Designing a minibinder for a bacterial DUF4375 protein

The target is a bacterial protein containing a DUF4375 domain, and the sequence used here may cover just one domain of it. Its binding site is mostly helical, mixing hydrophobic side chains with several glutamates.

Target sequence: MMTLTQYKKVIKSLTRDELEAHLFEMFKSSKVFKDIESSCWSVESNDELIASLQKRLEKVFWKEQFSLSECKGVLNDYLSRTVDEGTKALMHLAFAAEAAELSAVYGDYGERFYNSLESSAEKFLNYAKLHPDFFSLHETEFENLISTADPLGYGVSDDLGYMMENVRIELGYYDDPDGDK

The starting binder has 64 residues, with a short N-terminal loop and two helices facing the target.

Starting sequence: MIFTPAYLTMRIRRLQEALEELRERLAEAEASGDGDPEEIEQLRENIARAQAFIADHRRALAQL

Structure prediction before any mutation:
Amino acid sequence: MMTLTQYKKVIKSLTRDELEAHLFEMFKSSKVFKDIESSCWSVESNDELIASLQKRLEKVFWKEQFSLSECKGVLNDYLSRTVDEGTKALMHLAFAAEAAELSAVYGDYGERFYNSLESSAEKFLNYAKLHPDFFSLHETEFENLISTADPLGYGVSDDLGYMMENVRIELGYYDDPDGDK
Amino acid sequence: MIFTPAYLTMRIRRLQEALEELRERLAEAEASGDGDPEEIEQLRENIARAQAFIADHRRALAQL
């Protein structure tokens, strides 16, 4: 396996024209490379990637004999196709929402399933608590997740509610703008 | 945004397919004469939850 140091030596030896030709060939020949580069330079490409993830999650979750491992594999594949941390947070929210709705319709899939749902919800909130405008923009979508989780066991809806409330506290939602003495 | 019009439309279609499957299972369980009452009740609950989600998603779609 080529190391980063070896790779840098190869790249630094290229002319500008050779480097461009190499990048164009990589973009054309590798779906993964194309997705990553598109994510860097195009907001629309990140939205398309999320929509594509949602279609794939629907197919793998709603199979008669679905596999949580396969569902997580799809999520992890898509997480590897973007460098945008906000897009990764939304991918996690999409995963949690899919898991919650499936379980709300068909019933209890066990503690490991719900732990995976909560883990992705938490990863979304870990990003959102550092980005107030992002949190505000997606706040209703997380509230929808909590509502979807109401019929689930294992305290999932309460856990999600506590996580969201902690984020609101950290973001100052309950700070008194007139009375901070 | 993850709850786009395209997502909501896809989800409604999936839930309608789930309803069709659940209703077929319910009809079979009721027709057999020796169907498990607990399974029948579970199927009715699953159907009711899927119907509620369809209604919610249609409501959300109408507001976009």
């Amino acid at each position: 396996m080529m190391t980063l140091t070896q790779y840098k030596k190869v790249i630094k030896s290229l002319t500008r024209d050779e480097l461009e030709a190499h990048l164009f060939e990589m973009f054309k020949s590798s779906k993964v490379f194309k997705d990553i580069e598109s994510s860097c330079w195009s907001v629309e490409s990140n939205d398309e990637l999320i929509a594509s993830l949602q279609k794939r999650l629907e197919k793998v979750f709603w199979k008669e004999q679905f596999s949580l491992s396969e569902c997580k594999g799809v999520l992890n594949d898509y997480l590897s196709r973007t460098v945008d941390e906000g897009t990764k947070a939304l991918m996690h929210l999409a995963f949690a929402a899919e898991a919650a709705e499936l379980s709300a319709v068909y019933g209890d899939y066990g503690e490991r399933f719900y732990n995976s749902l909560e883990s992705s919800a938490e990863k979304f909130l870990n990003y959102a608590k550092l980005h107030p405008d992002f949190f505000s923009l997606h706040e209703t979508e997380f509230e929808n997740l909590i509502s979807t989780a109401d019929p689930l066991g294992y305290g999932v809806s309460d856990d999600l509610g506590y996580m969201m409330e902690n984020v609101r506290i950290e973001l100052g939602y309950y700070d008194d703008p007139d009375g901070d003495k | 945004m993850i709850f786009t019009p395209a997502y909501l439309t896809m989800r409604i279609r999936r839930l309608q397919e789930a309803l069709e499957e659940l209703r077929e299972r319910l009809a079979e369980a009721e027709a057999s004469g020796d169907g498990d009452p607990e399974e029948i009740e579970q199927l009715r609950e699953n159907i009711a939850r899927a119907q509620a989600f369809i209604a919610d998603h249609r409501r959300a779609l109408a507001q976009l």

All structures and outcomes here are computed predictions, not experimental measurements. Each design is made from and compared with the best one so far, called the reference, which is initially the starting binder.

The first design carries I2T, and its predicted affinity is far lower. In the reference, the binder's Ile2 rests against the target's Leu90, Leu93 and Ala94, while its backbone hydrogen bonds to Gln54 and Glu141. Threonine keeps only the bond to Glu141. The binder's Met1 moves over to Leu93 and Ala94, and its Phe3 loses a backbone bond to Glu141. A small, polar side chain seems unable to hold the loop on this hydrophobic patch.

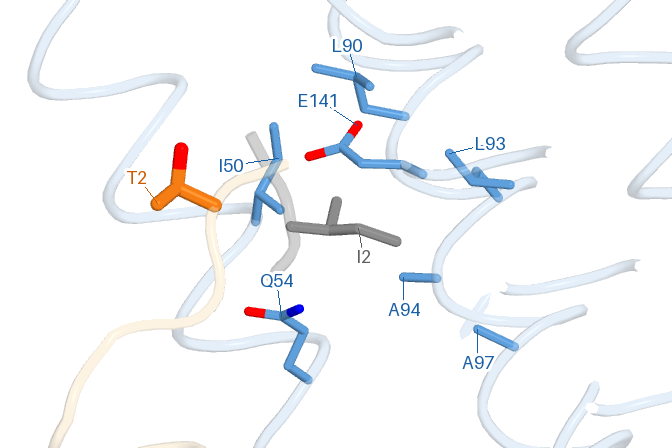
I2T near the target's Gln54, Leu90, Leu93, Ala94 and Glu141, with the old side chain in gray, the new one in orange and target residues in blue. Only one of the repeated predictions is pictured each time, with dashes for its possible hydrogen bonds; the text counts only contacts that most of the models share.

R14K, in the binder's first helix, leaves the ranking about the same. Arg14 lies against the target's Glu58 and Trp62 and forms a salt bridge with Glu58. Lysine, also long and positively charged, does all of this too. The reference keeps its arginine.

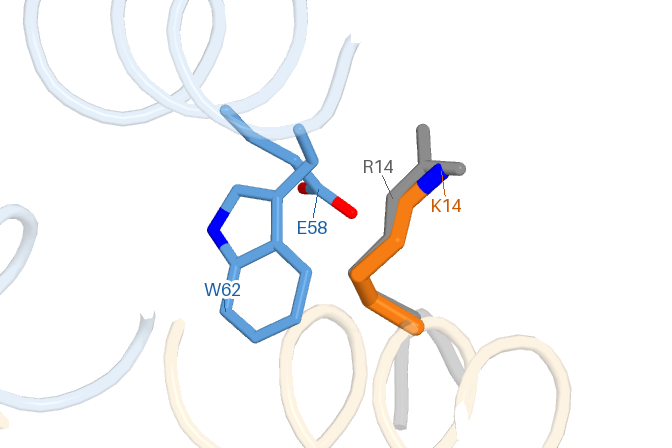
R14K beside the target's Glu58 and Trp62.

Pairing I2Y with R25Y gives a large predicted loss. Tyr2 reaches the target's Ile50, Gln54, Leu93 and Glu141 but gives up Leu90 and Ala94, and the binder's Phe3 again loses its backbone bond. Position 25 has no lasting contact with the target before or after. A ring too bulky for the patch is the likelier cause, though the two mutations are not tested separately.

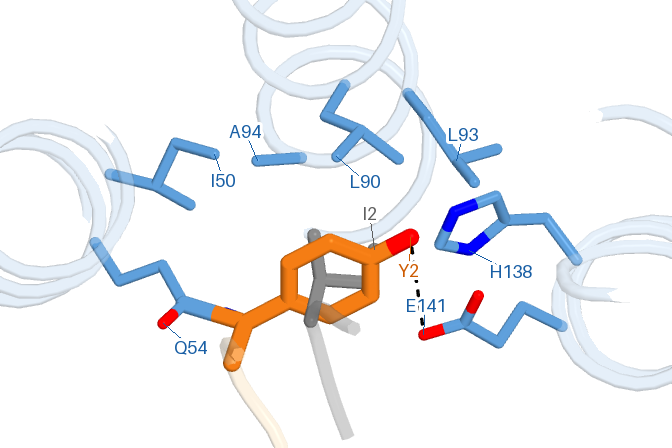
I2Y among the target's Ile50, Gln54, Leu90, Leu93, Ala94 and Glu141.

A design with L15A and A18G ranks far lower, and it cannot be placed reliably on the target. In the reference, the binder's Leu15 touches the target's Trp62 and its Ala18 touches Tyr106. Both mutations remove hydrophobic surface next to these rings, and glycine also tends to weaken a helix. Either or both could be responsible.

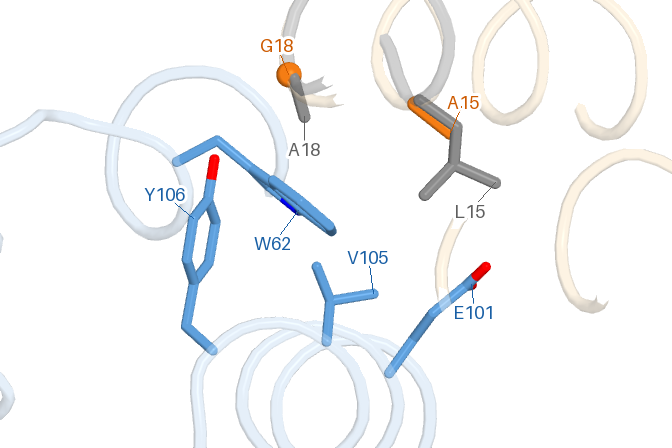
L15A and A18G laid onto the earlier design's pose, near the target's Trp62 and Tyr106.

N46D, in the second helix, is expected to hurt. The binder's Asn46 sits against the target's Val105, whereas the similarly sized aspartate only grazes it. A negative charge is probably unwelcome beside this nonpolar side chain. Farther away, the binder's Phe3 loses contact with the target's Ala97.

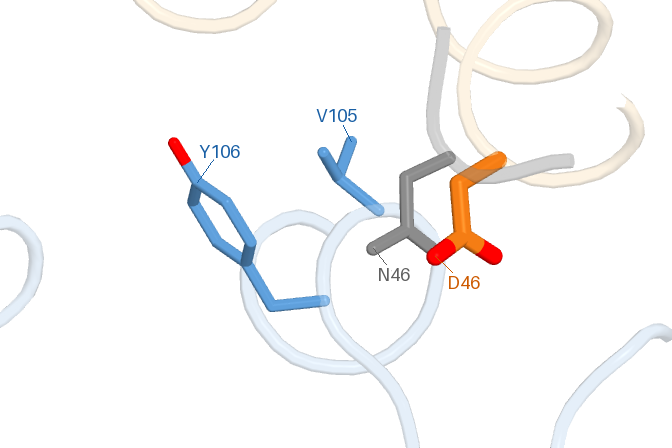
N46D next to the target's Val105 and Tyr106.

With I2Q, predicted affinity falls sharply. Glutamine loses both of Ile2's backbone bonds and all of its hydrophobic contacts, keeping only a faint touch on the target's Gln54. The binder's Met1 moves onto Leu93 and Ala94, as it does with threonine. The loop appears to rearrange so that the polar amide stays out of the patch.

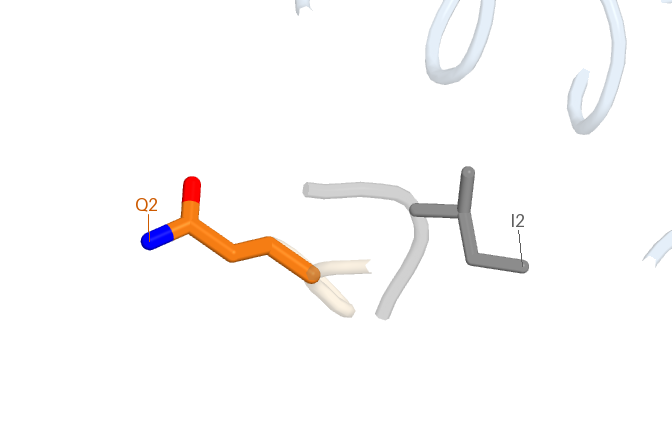
I2Q with the old binder laid onto the new pose, where no target residue is close enough to be drawn.

N46F brings a predicted gain. Where asparagine meets only the target's Val105, phenylalanine spreads over Val105, Tyr106 and Gly107, plausibly burying more nonpolar surface. The binder's Phe3 loses Ala97 here just as it does with N46D, so that contact does not explain the difference between them. This design becomes the reference, and Phe46 is carried forward.

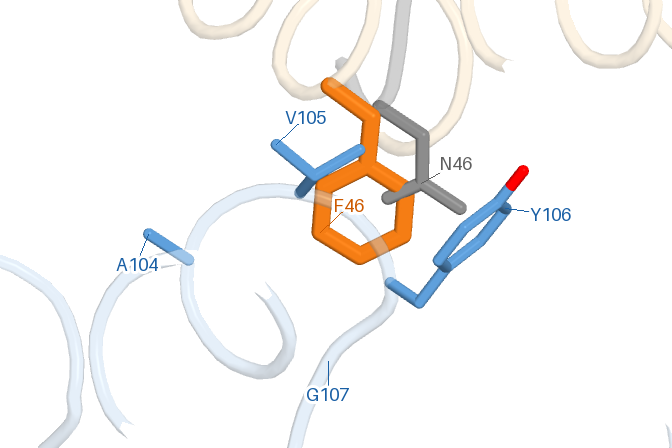
N46F alongside the target's Ala104, Val105, Tyr106 and Gly107.

Combining I2N and R14K underperforms badly in silico, leaving no trustworthy model of the complex. Asparagine puts a polar group where the binder's Ile2 meets the target's Leu90, Leu93 and Ala94. Arg14 touches only Trp62 in this reference. Since R14K alone made little difference earlier, I2N is the more likely culprit.

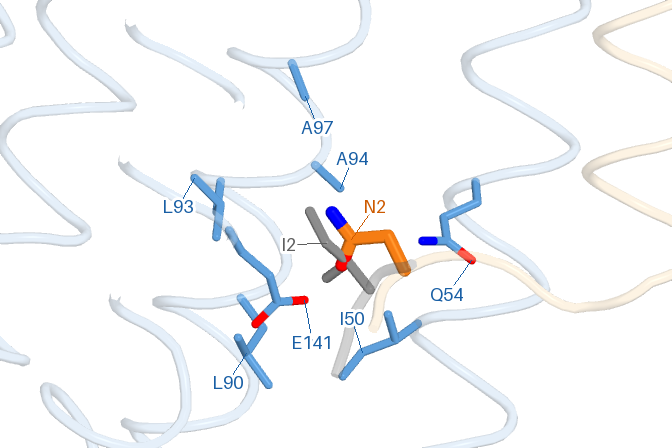
I2N near the target's Gln54, Leu90, Leu93, Ala94 and Glu141.

I2L ranks about level with the reference. Leucine preserves the backbone bonds to the target's Gln54 and Glu141, covers Leu90, Leu93 and Ala94, and also leans on Glu141. An aliphatic side chain of the same size apparently serves as well, despite its different branching. Ile2 stays.

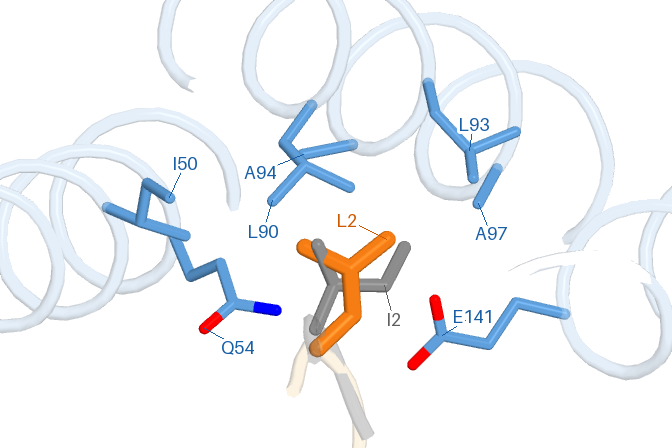
I2L with the target's Gln54, Leu90, Leu93, Ala94 and Glu141.

F3P together with M10F is a major predicted loss, and the binder's position becomes uncertain. In the reference, the binder's Phe3 touches the target's Glu141 and Asn144 and makes a backbone bond to Glu141, while Met10 lies along Lys55 and Glu58. Proline has no backbone NH to donate and restricts the loop, and a rigid phenyl ring may fit poorly beside two charged residues. Their effects cannot be separated here.

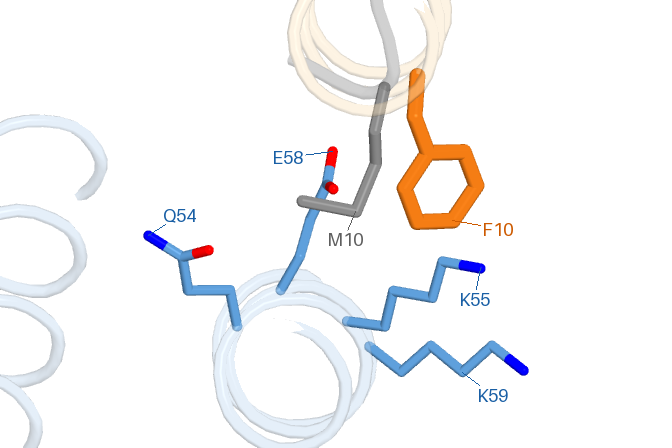
M10F near the target's Gln54, Lys55, Glu58 and Lys59.

Predicted affinity is much lower with I2K. Lysine gives up isoleucine's backbone bonds and hydrophobic contacts, and only brushes the target's Gln54. The binder's Met1 again shifts to Leu93 and Ala94, and both Met1 and Phe3 stop resting against Glu141. Burying a charge in this patch would be costly, which probably explains the rearrangement.

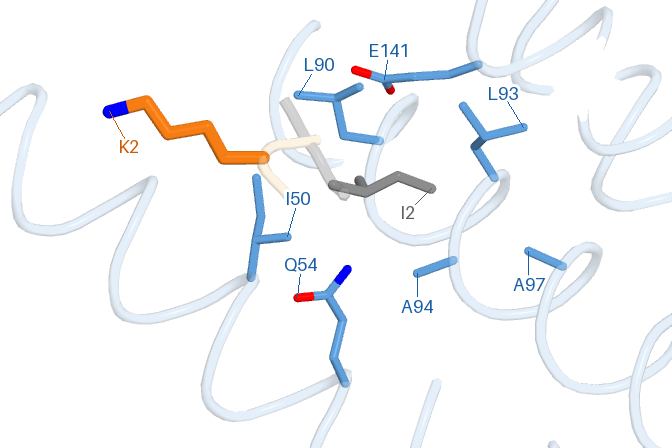
I2K near the target's Gln54, Leu90, Leu93, Ala94 and Glu141.

F46M makes no clear difference in silico. Methionine retains the target's Tyr106 but not Val105 or Gly107, and the binder's Ala18 and Glu21 lose their contacts with Tyr106. Meanwhile, its Phe3 regains Ala97 and its Leu15 regains Trp62. These changes may offset each other, and an aromatic ring does not seem essential at position 46. The reference keeps Phe46.

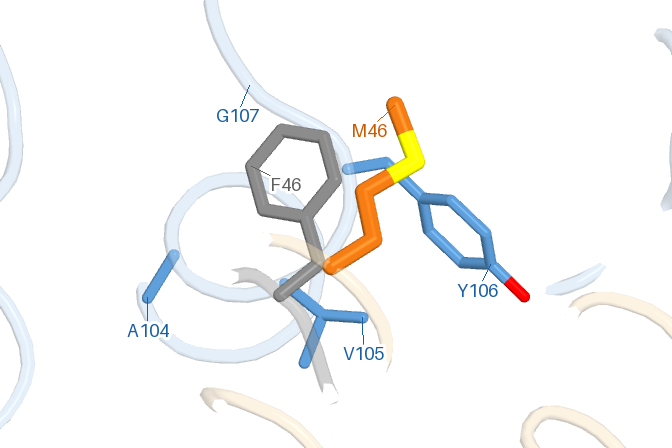
F46M beside the target's Val105, Tyr106 and Gly107.

The pair R14Q and L22V ranks far below the reference and yields no dependable placement. The binder's Arg14 had been touching the target's Trp62, and its Leu22 had been touching Tyr106. Glutamine removes a positive charge near the target's Glu58, while valine is shorter than leucine and less suited to a helix. Either could loosen the first helix from the site.

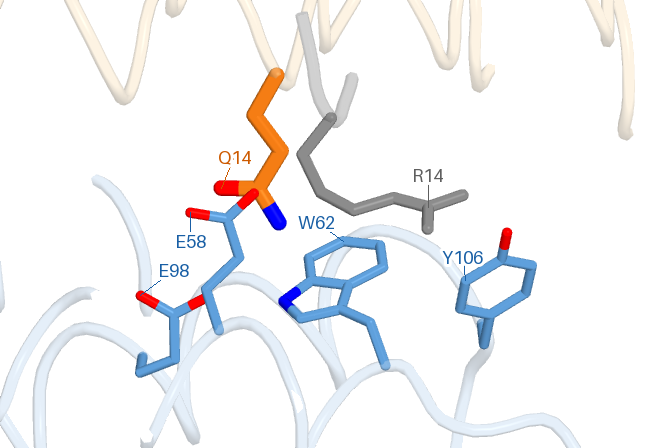
R14Q near the target's Glu58, Trp62, Glu98 and Tyr106.

F46W underperforms the reference in silico. Tryptophan touches the same target residues as phenylalanine, namely Val105, Tyr106 and Gly107, so the contacts do not explain the drop. The larger ring may simply fit less comfortably.

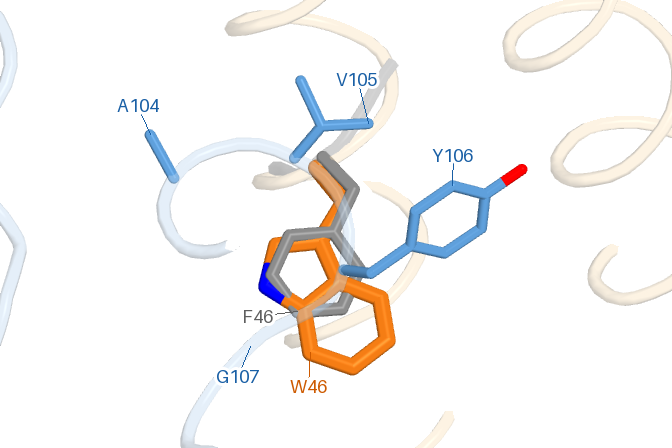
F46W against the target's Val105, Tyr106 and Gly107.

A18P is expected to hurt a great deal. Proline keeps alanine's contact with the target's Tyr106 and adds Trp62, which the binder's Leu15 also picks up, but Leu22 comes away from Tyr106. Proline interrupts a helix's backbone hydrogen bonding, so distortion of the first helix probably outweighs the added contacts.

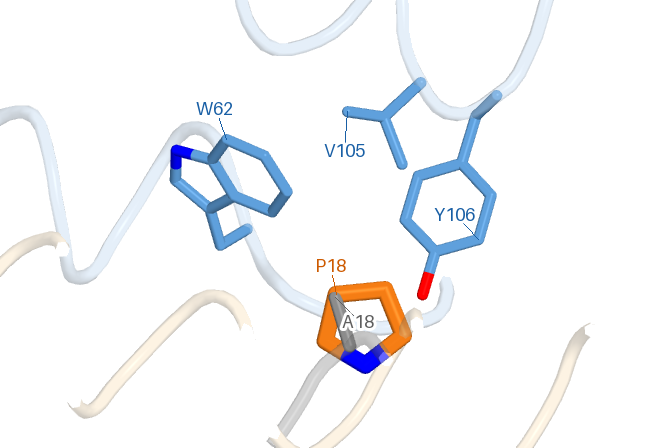
A18P near the target's Trp62, Val105 and Tyr106.

With F3L and M10R, predicted affinity is higher. Leu3 keeps phenylalanine's backbone bond to the target's Glu141 and its contacts with Glu141 and Asn144. Arg10 lies along Lys55 and Glu58 as methionine did, and adds a salt bridge to Glu58. The binder's Arg11 now pairs with Glu58 too, while its Ile2 gains Glu141 and its Leu15 gains Trp62. Better charge pairing is an appealing explanation, but neither mutation is tested alone. Both are carried forward in the new reference.

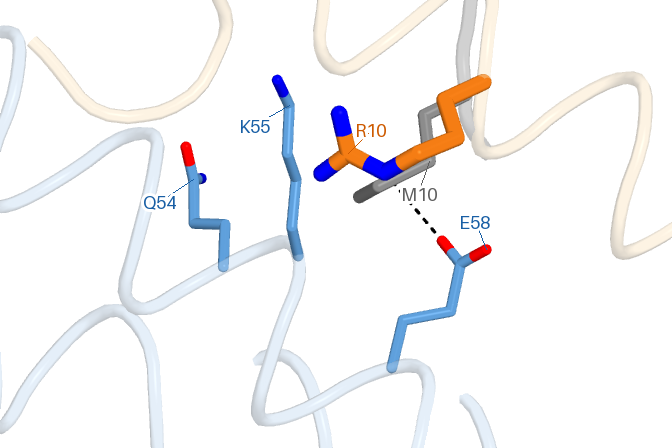
M10R beside the target's Gln54, Lys55 and Glu58.

I2V with R23Q produces a steep predicted loss. Valine leaves the target's Leu90, Leu93 and Ala94 for Asp47 and Ile50, and the backbone bonds of binder positions 2 and 3 disappear. Met1 once more moves onto Leu93 and Ala94. Position 23 makes no persistent target contact with either side chain. This suggests that valine, though hydrophobic, is too small for the patch, but a contribution from R23Q cannot be excluded.

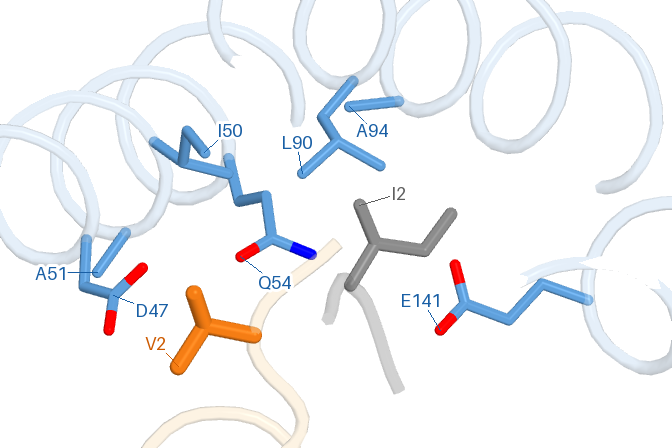
I2V near the target's Asp47, Ile50, Gln54, Leu90, Ala94 and Glu141.

The best design overall carries F3L, M10R and N46F. It ranks far higher than the starting binder, and its interface is predicted with confidence.

Final sequence: MILTPAYLTRRIRRLQEALEELRERLAEAEASGDGDPEEIEQLREFIARAQAFIADHRRALAQL

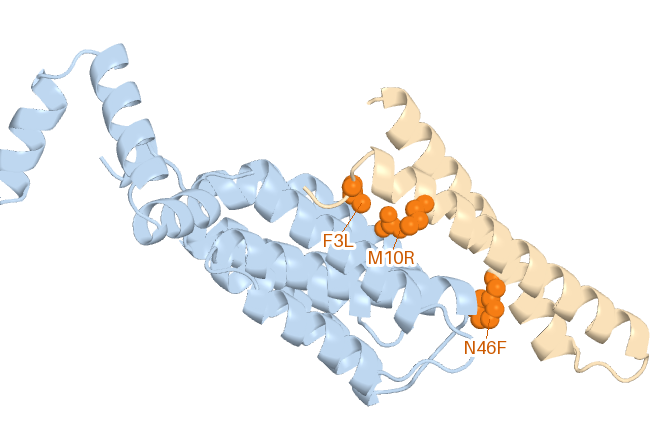
The whole final complex, with the target in pale blue, the binder in pale orange and the side chains that differ from the start as orange spheres.

For this target, the predictions favor isoleucine or leucine at binder position 2, covering the target's Leu90, Leu93 and Ala94 while the loop's backbone bonds to Gln54 and Glu141. Every design with a polar, charged, smaller or aromatic residue there ranks far lower. Leucine or phenylalanine fits at position 3, where the backbone bond to Glu141 appears worth preserving.

Along the first helix, the predictions favor positive side chains facing the target's acidic residues. The best design has Arg10 pairing with Glu58, and Arg11 with Glu58, Glu98 and Glu101. Position 14, beside Trp62, accepts arginine or lysine. The binder's Leu15, Ala18 and Leu22 supply hydrophobic contact with Trp62 and Tyr106. Designs that trim them fare poorly in silico, although always with two mutations at once, and proline at position 18 is best avoided.

On the second helix, the predictions favor phenylalanine or methionine at position 46, near the target's Tyr106, over polar asparagine, acidic aspartate or bulkier tryptophan. The binder's Arg49, Ala50, Phe53 and His57 complete the modelled interface around Glu101, Ala104 and Val105, but they are never mutated, so their preferences remain untested.